# Substitutions in a minibinder against a peptidase C39-like protein

The starting design is a 71-residue minibinder that rests a helix and a strand against its target, a peptidase C39-like domain-containing protein from a Clostridiales bacterium. Every structure and binding outcome here is computed, not measured.

Target sequence: MRRHEVFTRRTTTHNESISLTPPRLYRQERDWTCSVACLRTILSAFMDEVPAEDSFVVNCGMQPGPCYSGGVKTQGLLNEEEYDVVYGIDHPEIEFEDILDLMKEGYYIMLESMVNYAHWMVLLGYYAIAPHDNMENYQLLFYDPYYNQVRMINADEFIGMWIDGNYENTKVEKDFVAVRKKK

Starting binder: MTKFEVEIVLEDEDDPDKEEEIRATIEVDGPLSPSEEAEFLAELLIDIIFKYQEKFEKKGKRIKSIILTIF

The two are predicted to dock like this:
Amino acid sequence: MRRHEVFTRRTTTHNESISLTPPRLYRQERDWTCSVACLRTILSAFMDEVPAEDSFVVNCGMQPGPCYSGGVKTQGLLNEEEYDVVYGIDHPEIEFEDILDLMKEGYYIMLESMVNYAHWMVLLGYYAIAPHDNMENYQLLFYDPYYNQVRMINADEFIGMWIDGNYENTKVEKDFVAVRKKK
Amino acid sequence: MTKFEVEIVLEDEDDPDKEEEIRATIEVDGPLSPSEEAEFLAELLIDIIFKYQEKFEKKGKRIKSIILTIF
């Protein structure tokens, strides 16, 4: 009750905010496992006992290095019989406003920043300050599993890091995974 | 004992190169469950965003970033 109220509270004026029931926060246990930590964080919203990071790494045959949404999909990190999953690899047409719409549809979302390195964070919610006419008036709340931090980042700033998909020999733009419990 | 660190970076509305950093440490008796930690962090974020943002703006400052670290 109290936890749900806090994350869904709206401001009283021209503001818009949406946040899901807060998941439990899981720090990554290896330098390269931000994707697993984000998945464990998201899954904690649906289940009491979340699989250990080693279960993902060993059972899914994960290797050190970035795991883009295509890797999350093909390595079977999520049970698609239990969850509705939207993968960034399948949606090159995505715009950030569509990400916010997915949140409104009950998806828990992780987003990958690609500037200088590939890094996943869980989008916990956002606030829009009036006027709502551009992304500079939006603030995003992220869980960063590398530092075990909750961070507020301006949406316009984050989108720049999200759209620029160049990392080493790989170009992966606008990468995300969205998860909700299947009916 | 559960420990949280809060860092708020403020920028001057007239000179964004002028930044001010506020740091605070919060310690809570006994271990918190994961759900109690999440609730505490969410309430702390709400307090910062809604109770303090207006105070800083009246002094010609705006919040540039908020970082909450869990130990």

The binder's third strand pairs with a target strand through backbone hydrogen bonds: binder Ile66, Leu68 and Ile70 meet target Met152, Val150 and Asn148, respectively. Along the binder's helix, Pro34 touches target Arg24, Glu43 forms a salt bridge with target Arg2, and Ile49 and Phe50 lie against target Tyr127. Each trial alters the best binder so far, called the template, and is judged against it.

## Trial 1: K3R/E7T/E39K/S65A

The prediction for K3R/E7T/E39K/S65A is weaker binding. Binder Lys3 and Glu7, in the first strand, and Glu39, in the helix, have no steady target contact, while Ser65 only grazes target Met152. The variant cannot be placed with confidence, so its contacts offer no explanation.

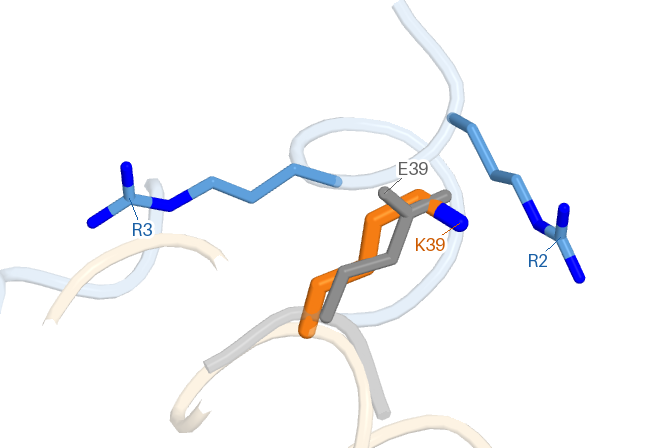
E39K near target Arg2 and Arg3, with the variant laid onto the earlier pose, the old side chain gray, the new one orange and target residues blue. Only one of the repeated predictions is pictured each time, with dashes for its possible hydrogen bonds; the text counts only contacts that most of the models share.

## Trial 2: S35P/E43Y

When S35P/E43Y is introduced, predicted binding weakens. Binder Ser35, early in the helix, brushes target Arg24. Tyrosine at 43 lacks the charge for the salt bridge to target Arg2, but with no reliable pose, neither substitution can be singled out.

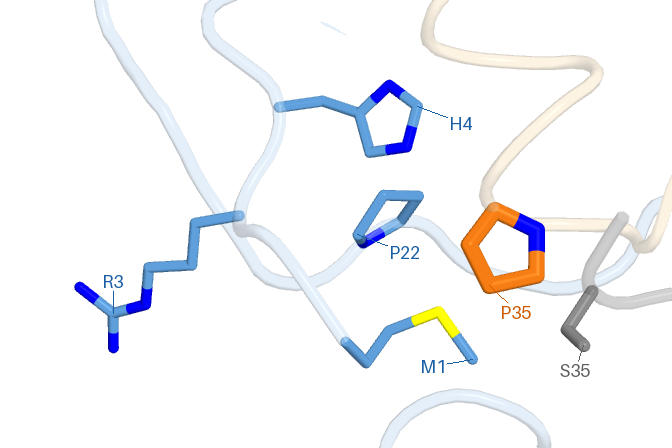
S35P with target Met1, Arg3, His4 and Pro22.

## Trial 3: I46F/I67H

I46F/I67H probably leaves the binder holding less tightly in the model. Binder Ile46, in the helix, has no lasting target contact, and Ile67 rests against target Gln149. Both give way to rings that may fit poorly, though the variant's placement is too uncertain to tell.

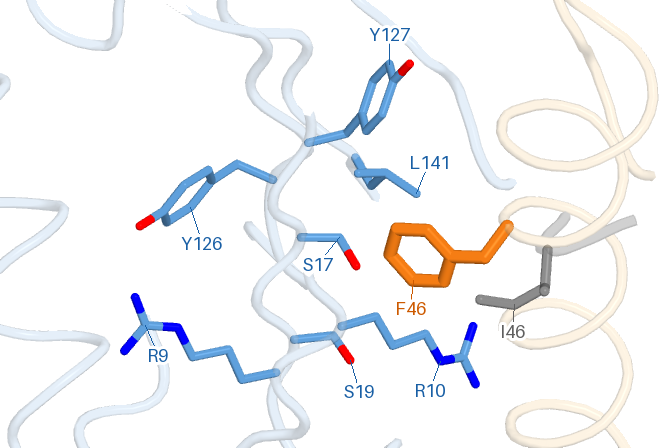
I46F with target Arg9, Arg10, Ser17, Ser19, Tyr126, Tyr127 and Leu141.

## Trial 4: A38T/L68T

Edited by A38T/L68T, the binder is expected to bind less strongly, and its pose is unresolved. Binder Ala38 lightly touches target Pro22 and Pro23, while Leu68 lies against target Val150. A polar threonine may suit that nonpolar strand contact poorly, but the substitutions are not separated here.

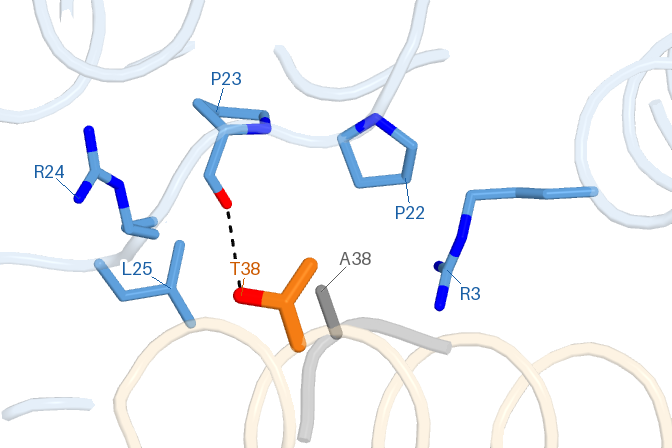
A38T with target Arg3, Pro22, Pro23, Arg24 and Leu25.

## Trial 5: S65E

The predicted effect of S65E is unfavorable. Binder Ser65, in the pairing strand, skims target Met152. Glutamate could in principle reach target Arg151, but no dependable pose emerges, and the loss goes unexplained.

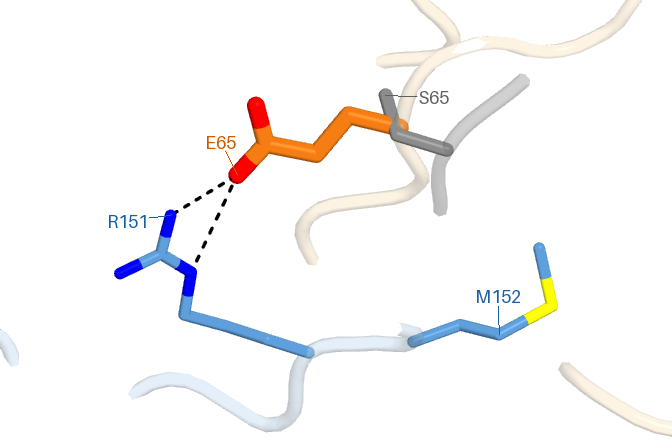
S65E with target Arg151 and Met152.

## Trial 6: E39V/F50S

For E39V/F50S, the computed verdict is weakened binding. Binder Glu39 has no regular partner, whereas Phe50 leans on target Tyr127. Serine may be too short to maintain that contact, although the model gives no trustworthy arrangement in which to check.

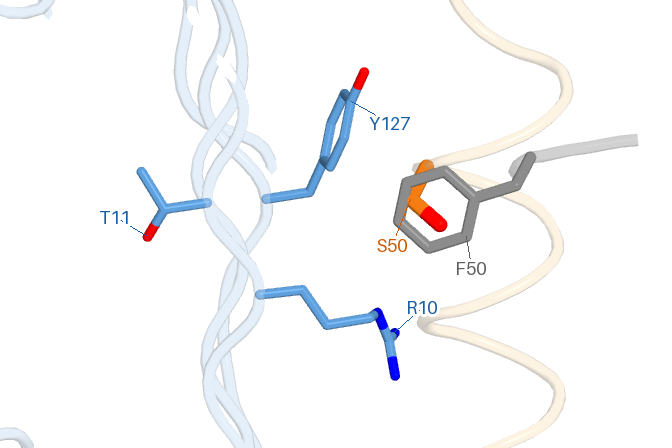
F50S with target Arg10, Thr11 and Tyr127.

## Trial 7: I70T

With I70T in the template, modelled binding is weakened. Binder Ile70 hydrogen-bonds to target Asn148 through its backbone, which threonine could also do. The variant finds no convincing pose, hinting that the nonpolar side chain matters as well. The starting design is still the template.

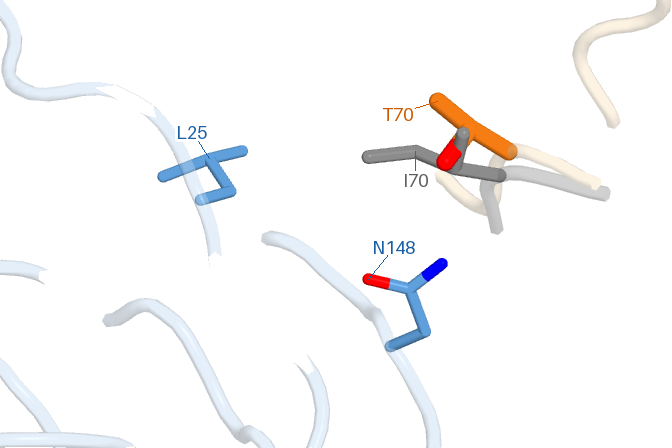
I70T near target Leu25 and Asn148, with the variant laid onto the earlier pose.

## Trial 8: L68I

L68I probably tightens binding, according to the prediction. Binder Ile68 keeps the backbone hydrogen bond to target Val150 but loses leucine's side-chain packing there, so the contacts do not explain the gain. Isoleucine may help by combining a preference for strands with leucine's nonpolar bulk. This variant becomes the template.

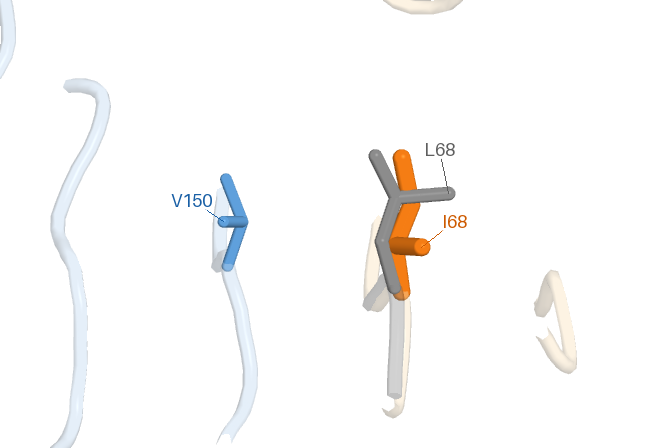
L68I with target Val150.

## Trial 9: S35A/E39K/I49F/Q53R

Given S35A/E39K/I49F/Q53R, the binder is expected to bind more strongly. All these positions lie in the helix. Binder Ile49 touched target Tyr127 and Leu141, whereas the broader Phe49 spans target Tyr127, Ile129, Gln139 and Met152. Binder Arg53 settles against target Ile129, which glutamine did not, and Lys39 finds target Val6 and Pro22. Binder Ala35 makes only glancing contact, much as serine did.

The pose shifts, bringing binder Ala38, Leu41 and Leu45 against target Leu25, Val150 and Leu141, respectively. A better-seated helix plausibly explains the gain, though no single substitution can claim it. All four are carried forward, including E39K, which was part of the unfavorable set in trial 1.

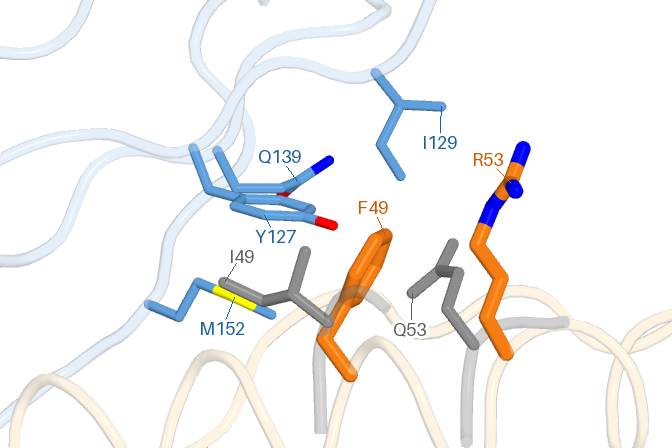
I49F and Q53R with target Tyr127, Ile129, Gln139 and Met152, the old binder laid onto the new pose.

## Trial 10: L45F/I68V

L45F/I68V has an unfavorable predicted effect. Binder Leu45 nestles among target Leu141, Val150, Arg151 and Met152, and phenylalanine keeps all but Arg151. Binder Val68 retains the backbone bond to target Val150 but not the packing that Ile68 makes in this template.

The binder moves: its Phe50 gains target Ile129, but its Ala38, Lys39 and Leu41 lose their hold on target Leu25, Pro22 and Val150. A bulkier helix residue beside a smaller strand residue may unseat the early part of the helix. The template stays.

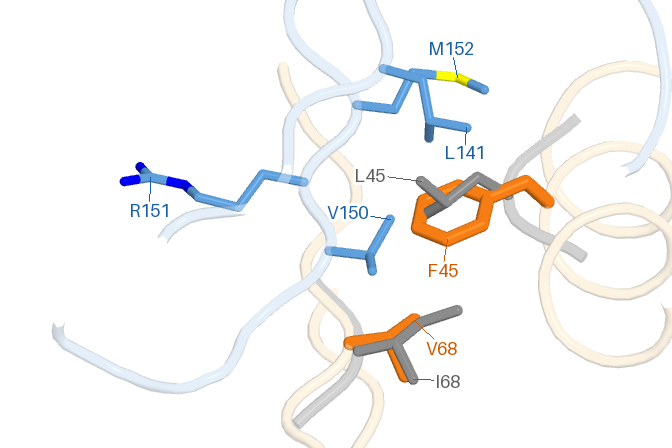
L45F and I68V with target Leu141, Val150, Arg151 and Met152.

## Trial 11: E43Y

The prediction for E43Y alone is much weaker binding. In this template, binder Glu43 lies against target Val6 and close to the like-charged target Glu5. Tyrosine removes that potential repulsion, yet it only grazes Glu5 and loses Val6. Binder Ile46 gains target Phe7, while binder Lys39 and Ile68 lose their packing on target Pro22 and Val150. The ring may fit badly beside the target's N-terminal segment, which would also agree with trial 2.

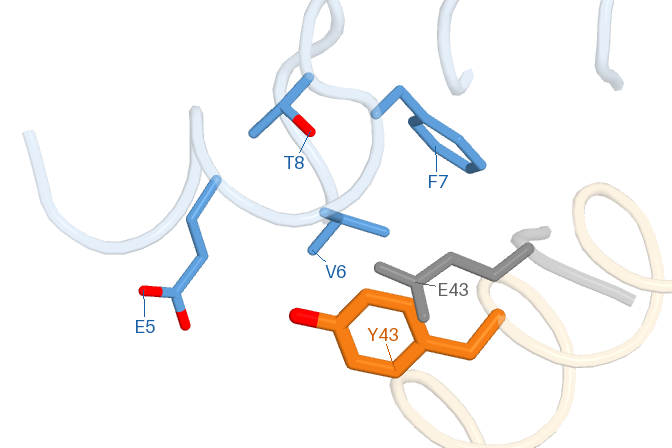
E43Y with target Glu5, Val6, Phe7 and Thr8.

## Trial 12: P34S/F49I

When P34S/F49I enters the template, predicted binding falls sharply. Binder Ser34 touches target Arg24 as proline did. Binder Ile49 returns to target Tyr127 and Leu141, giving up Ile129, Gln139 and Met152. The pose shifts, and binder Ala38, Lys39 and Leu45 lose contacts gained in trial 9. This suggests that the ring at 49 helps seat the whole helix, although losing the rigid proline may contribute.

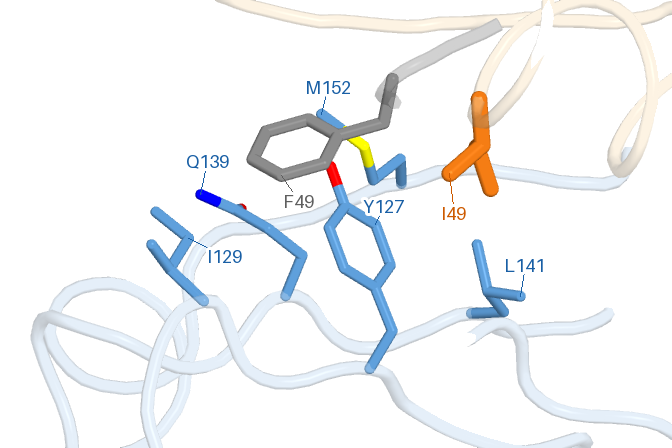
F49I with target Tyr127, Ile129, Gln139, Leu141 and Met152.

## Trial 13: A38T

A38T probably makes the modelled binder hold more tightly. Binder Ala38 rested on target Leu25. Threonine keeps that contact, adds target Pro22 and Pro23, and hydrogen-bonds to the Pro23 backbone. Its methyl and hydroxyl groups seem well matched to a loop offering nonpolar rings and a free carbonyl. The loss in trial 4 may therefore reflect L68T or the earlier template. A38T is carried forward.

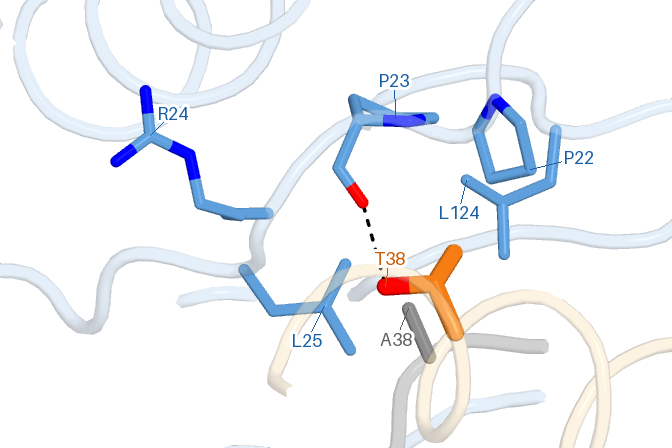
A38T with target Pro22, Pro23, Arg24, Leu25 and Leu124.

## Trial 14: F40M/K51A

With F40M/K51A, the binder is expected to bind about as strongly as before. In the binder's helix, Met40 loses phenylalanine's contact with target Phe7, and neither lysine nor alanine at 51 engages the target steadily. The pose shifts, and binder Ala35 comes to rest on target Pro22. The Phe7 contact appears dispensable or readily offset, and the template is retained.

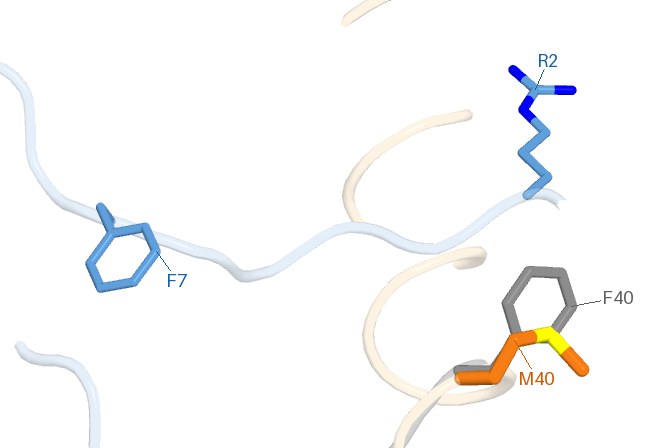
F40M with target Arg2 and Phe7.

## Trial 15: F50N/S65E

The computed effect of F50N/S65E is favorable. Binder Asn50 stays against target Tyr127 and adds a hydrogen bond that phenylalanine could not make. Binder Glu65 replaces serine's faint touch on target Met152 with a salt bridge to target Arg151 and packing against Ile153. As the pose adjusts, binder Phe49 and Arg53 regain contact with target Tyr127 and Ile129.

S65E alone was unfavorable in trial 5, so its value may depend on Asn50 or on the reseated helix. Likewise, asparagine may reach a partner that the shorter serine of trial 6 could not, though that set and template differed. The pair joins the template with the credit undivided.

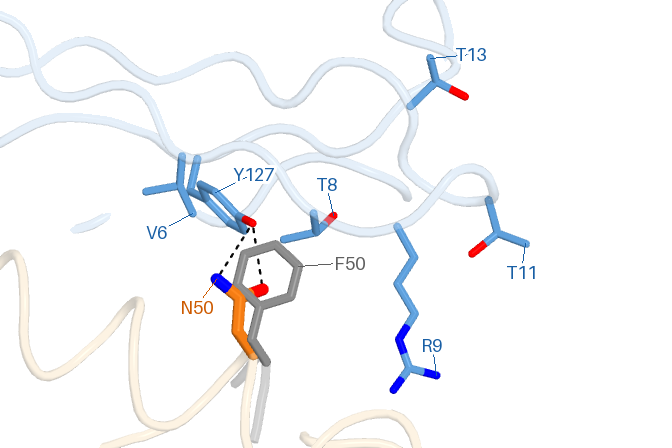
F50N with target Val6, Thr8, Arg9, Thr11, Thr13 and Tyr127.

## Trial 16: L45P

For L45P, predicted binding is essentially unchanged. Binder Pro45 keeps target Leu141 and Met152 but gives up Val150 and Arg151, and binder Ile68 also loses its packing on target Val150. The contacts do not explain this tolerance, and since proline usually disrupts a helix, it deserves caution. The template keeps Leu45.

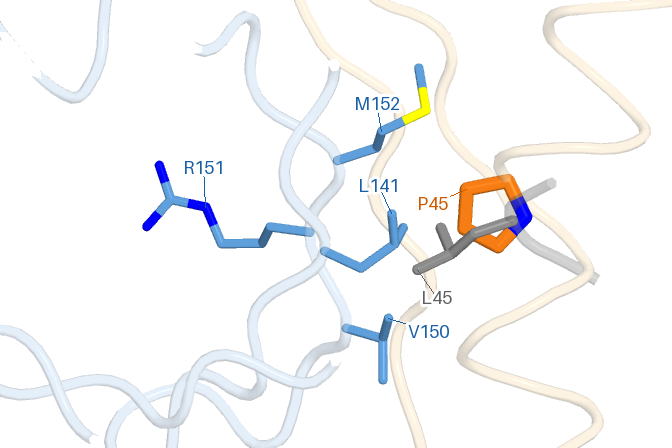
L45P with target Leu141, Val150, Arg151 and Met152.

## The final design

The best design comes from trial 15 and carries S35A/A38T/E39K/I49F/F50N/Q53R/S65E/L68I. It is predicted to bind far better than the starting design, with a confidently modelled interface.

Final binder: MTKFEVEIVLEDEDDPDKEEEIRATIEVDGPLSPAEETKFLAELLIDIFNKYREKFEKKGKRIKEIIITIF

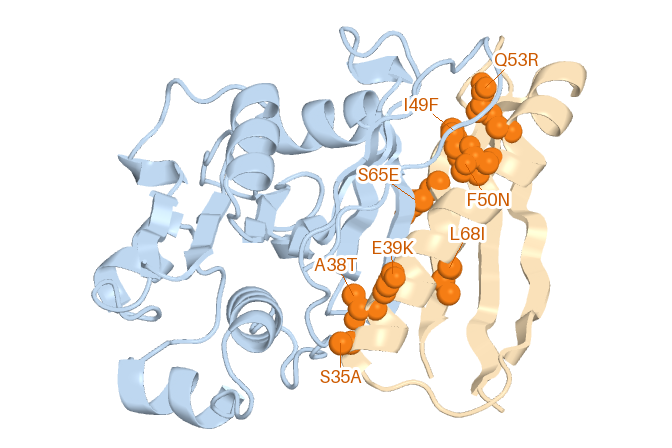
The final complex, with the target pale blue, the binder pale orange and side chains that differ from the start shown as orange spheres.

## What this target wants

The predictions favor a binder strand paired with target Asn148 to Met152 through the backbones of positions 66, 68 and 70. Isoleucine is preferred at 68 and, over threonine, at 70. Nearby, binder Glu65 and Lys64 complement target Arg151 and Glu157, although Glu65 appears in a gain only alongside Asn50 on a later template.

On the helix, the favored arrangement has threonine at 38 against the target's Pro22 to Leu25 loop, nonpolar residues at 41, 45 and 46 over target Val150 and Leu141, and an aromatic ring at 49 spanning target Tyr127, Ile129 and Met152. Around these, binder Asn50 offers a hydrogen bond to target Tyr127, while the long chains of binder Lys39 and Arg53 cover target Pro22 and Ile129.

The predictions argue most clearly against tyrosine at binder position 43. They also disfavor giving up Phe49 together with Pro34, or enlarging residue 45 while shrinking residue 68. A substitution that fares poorly in one setting can still merit another trial once the rest of the interface has changed.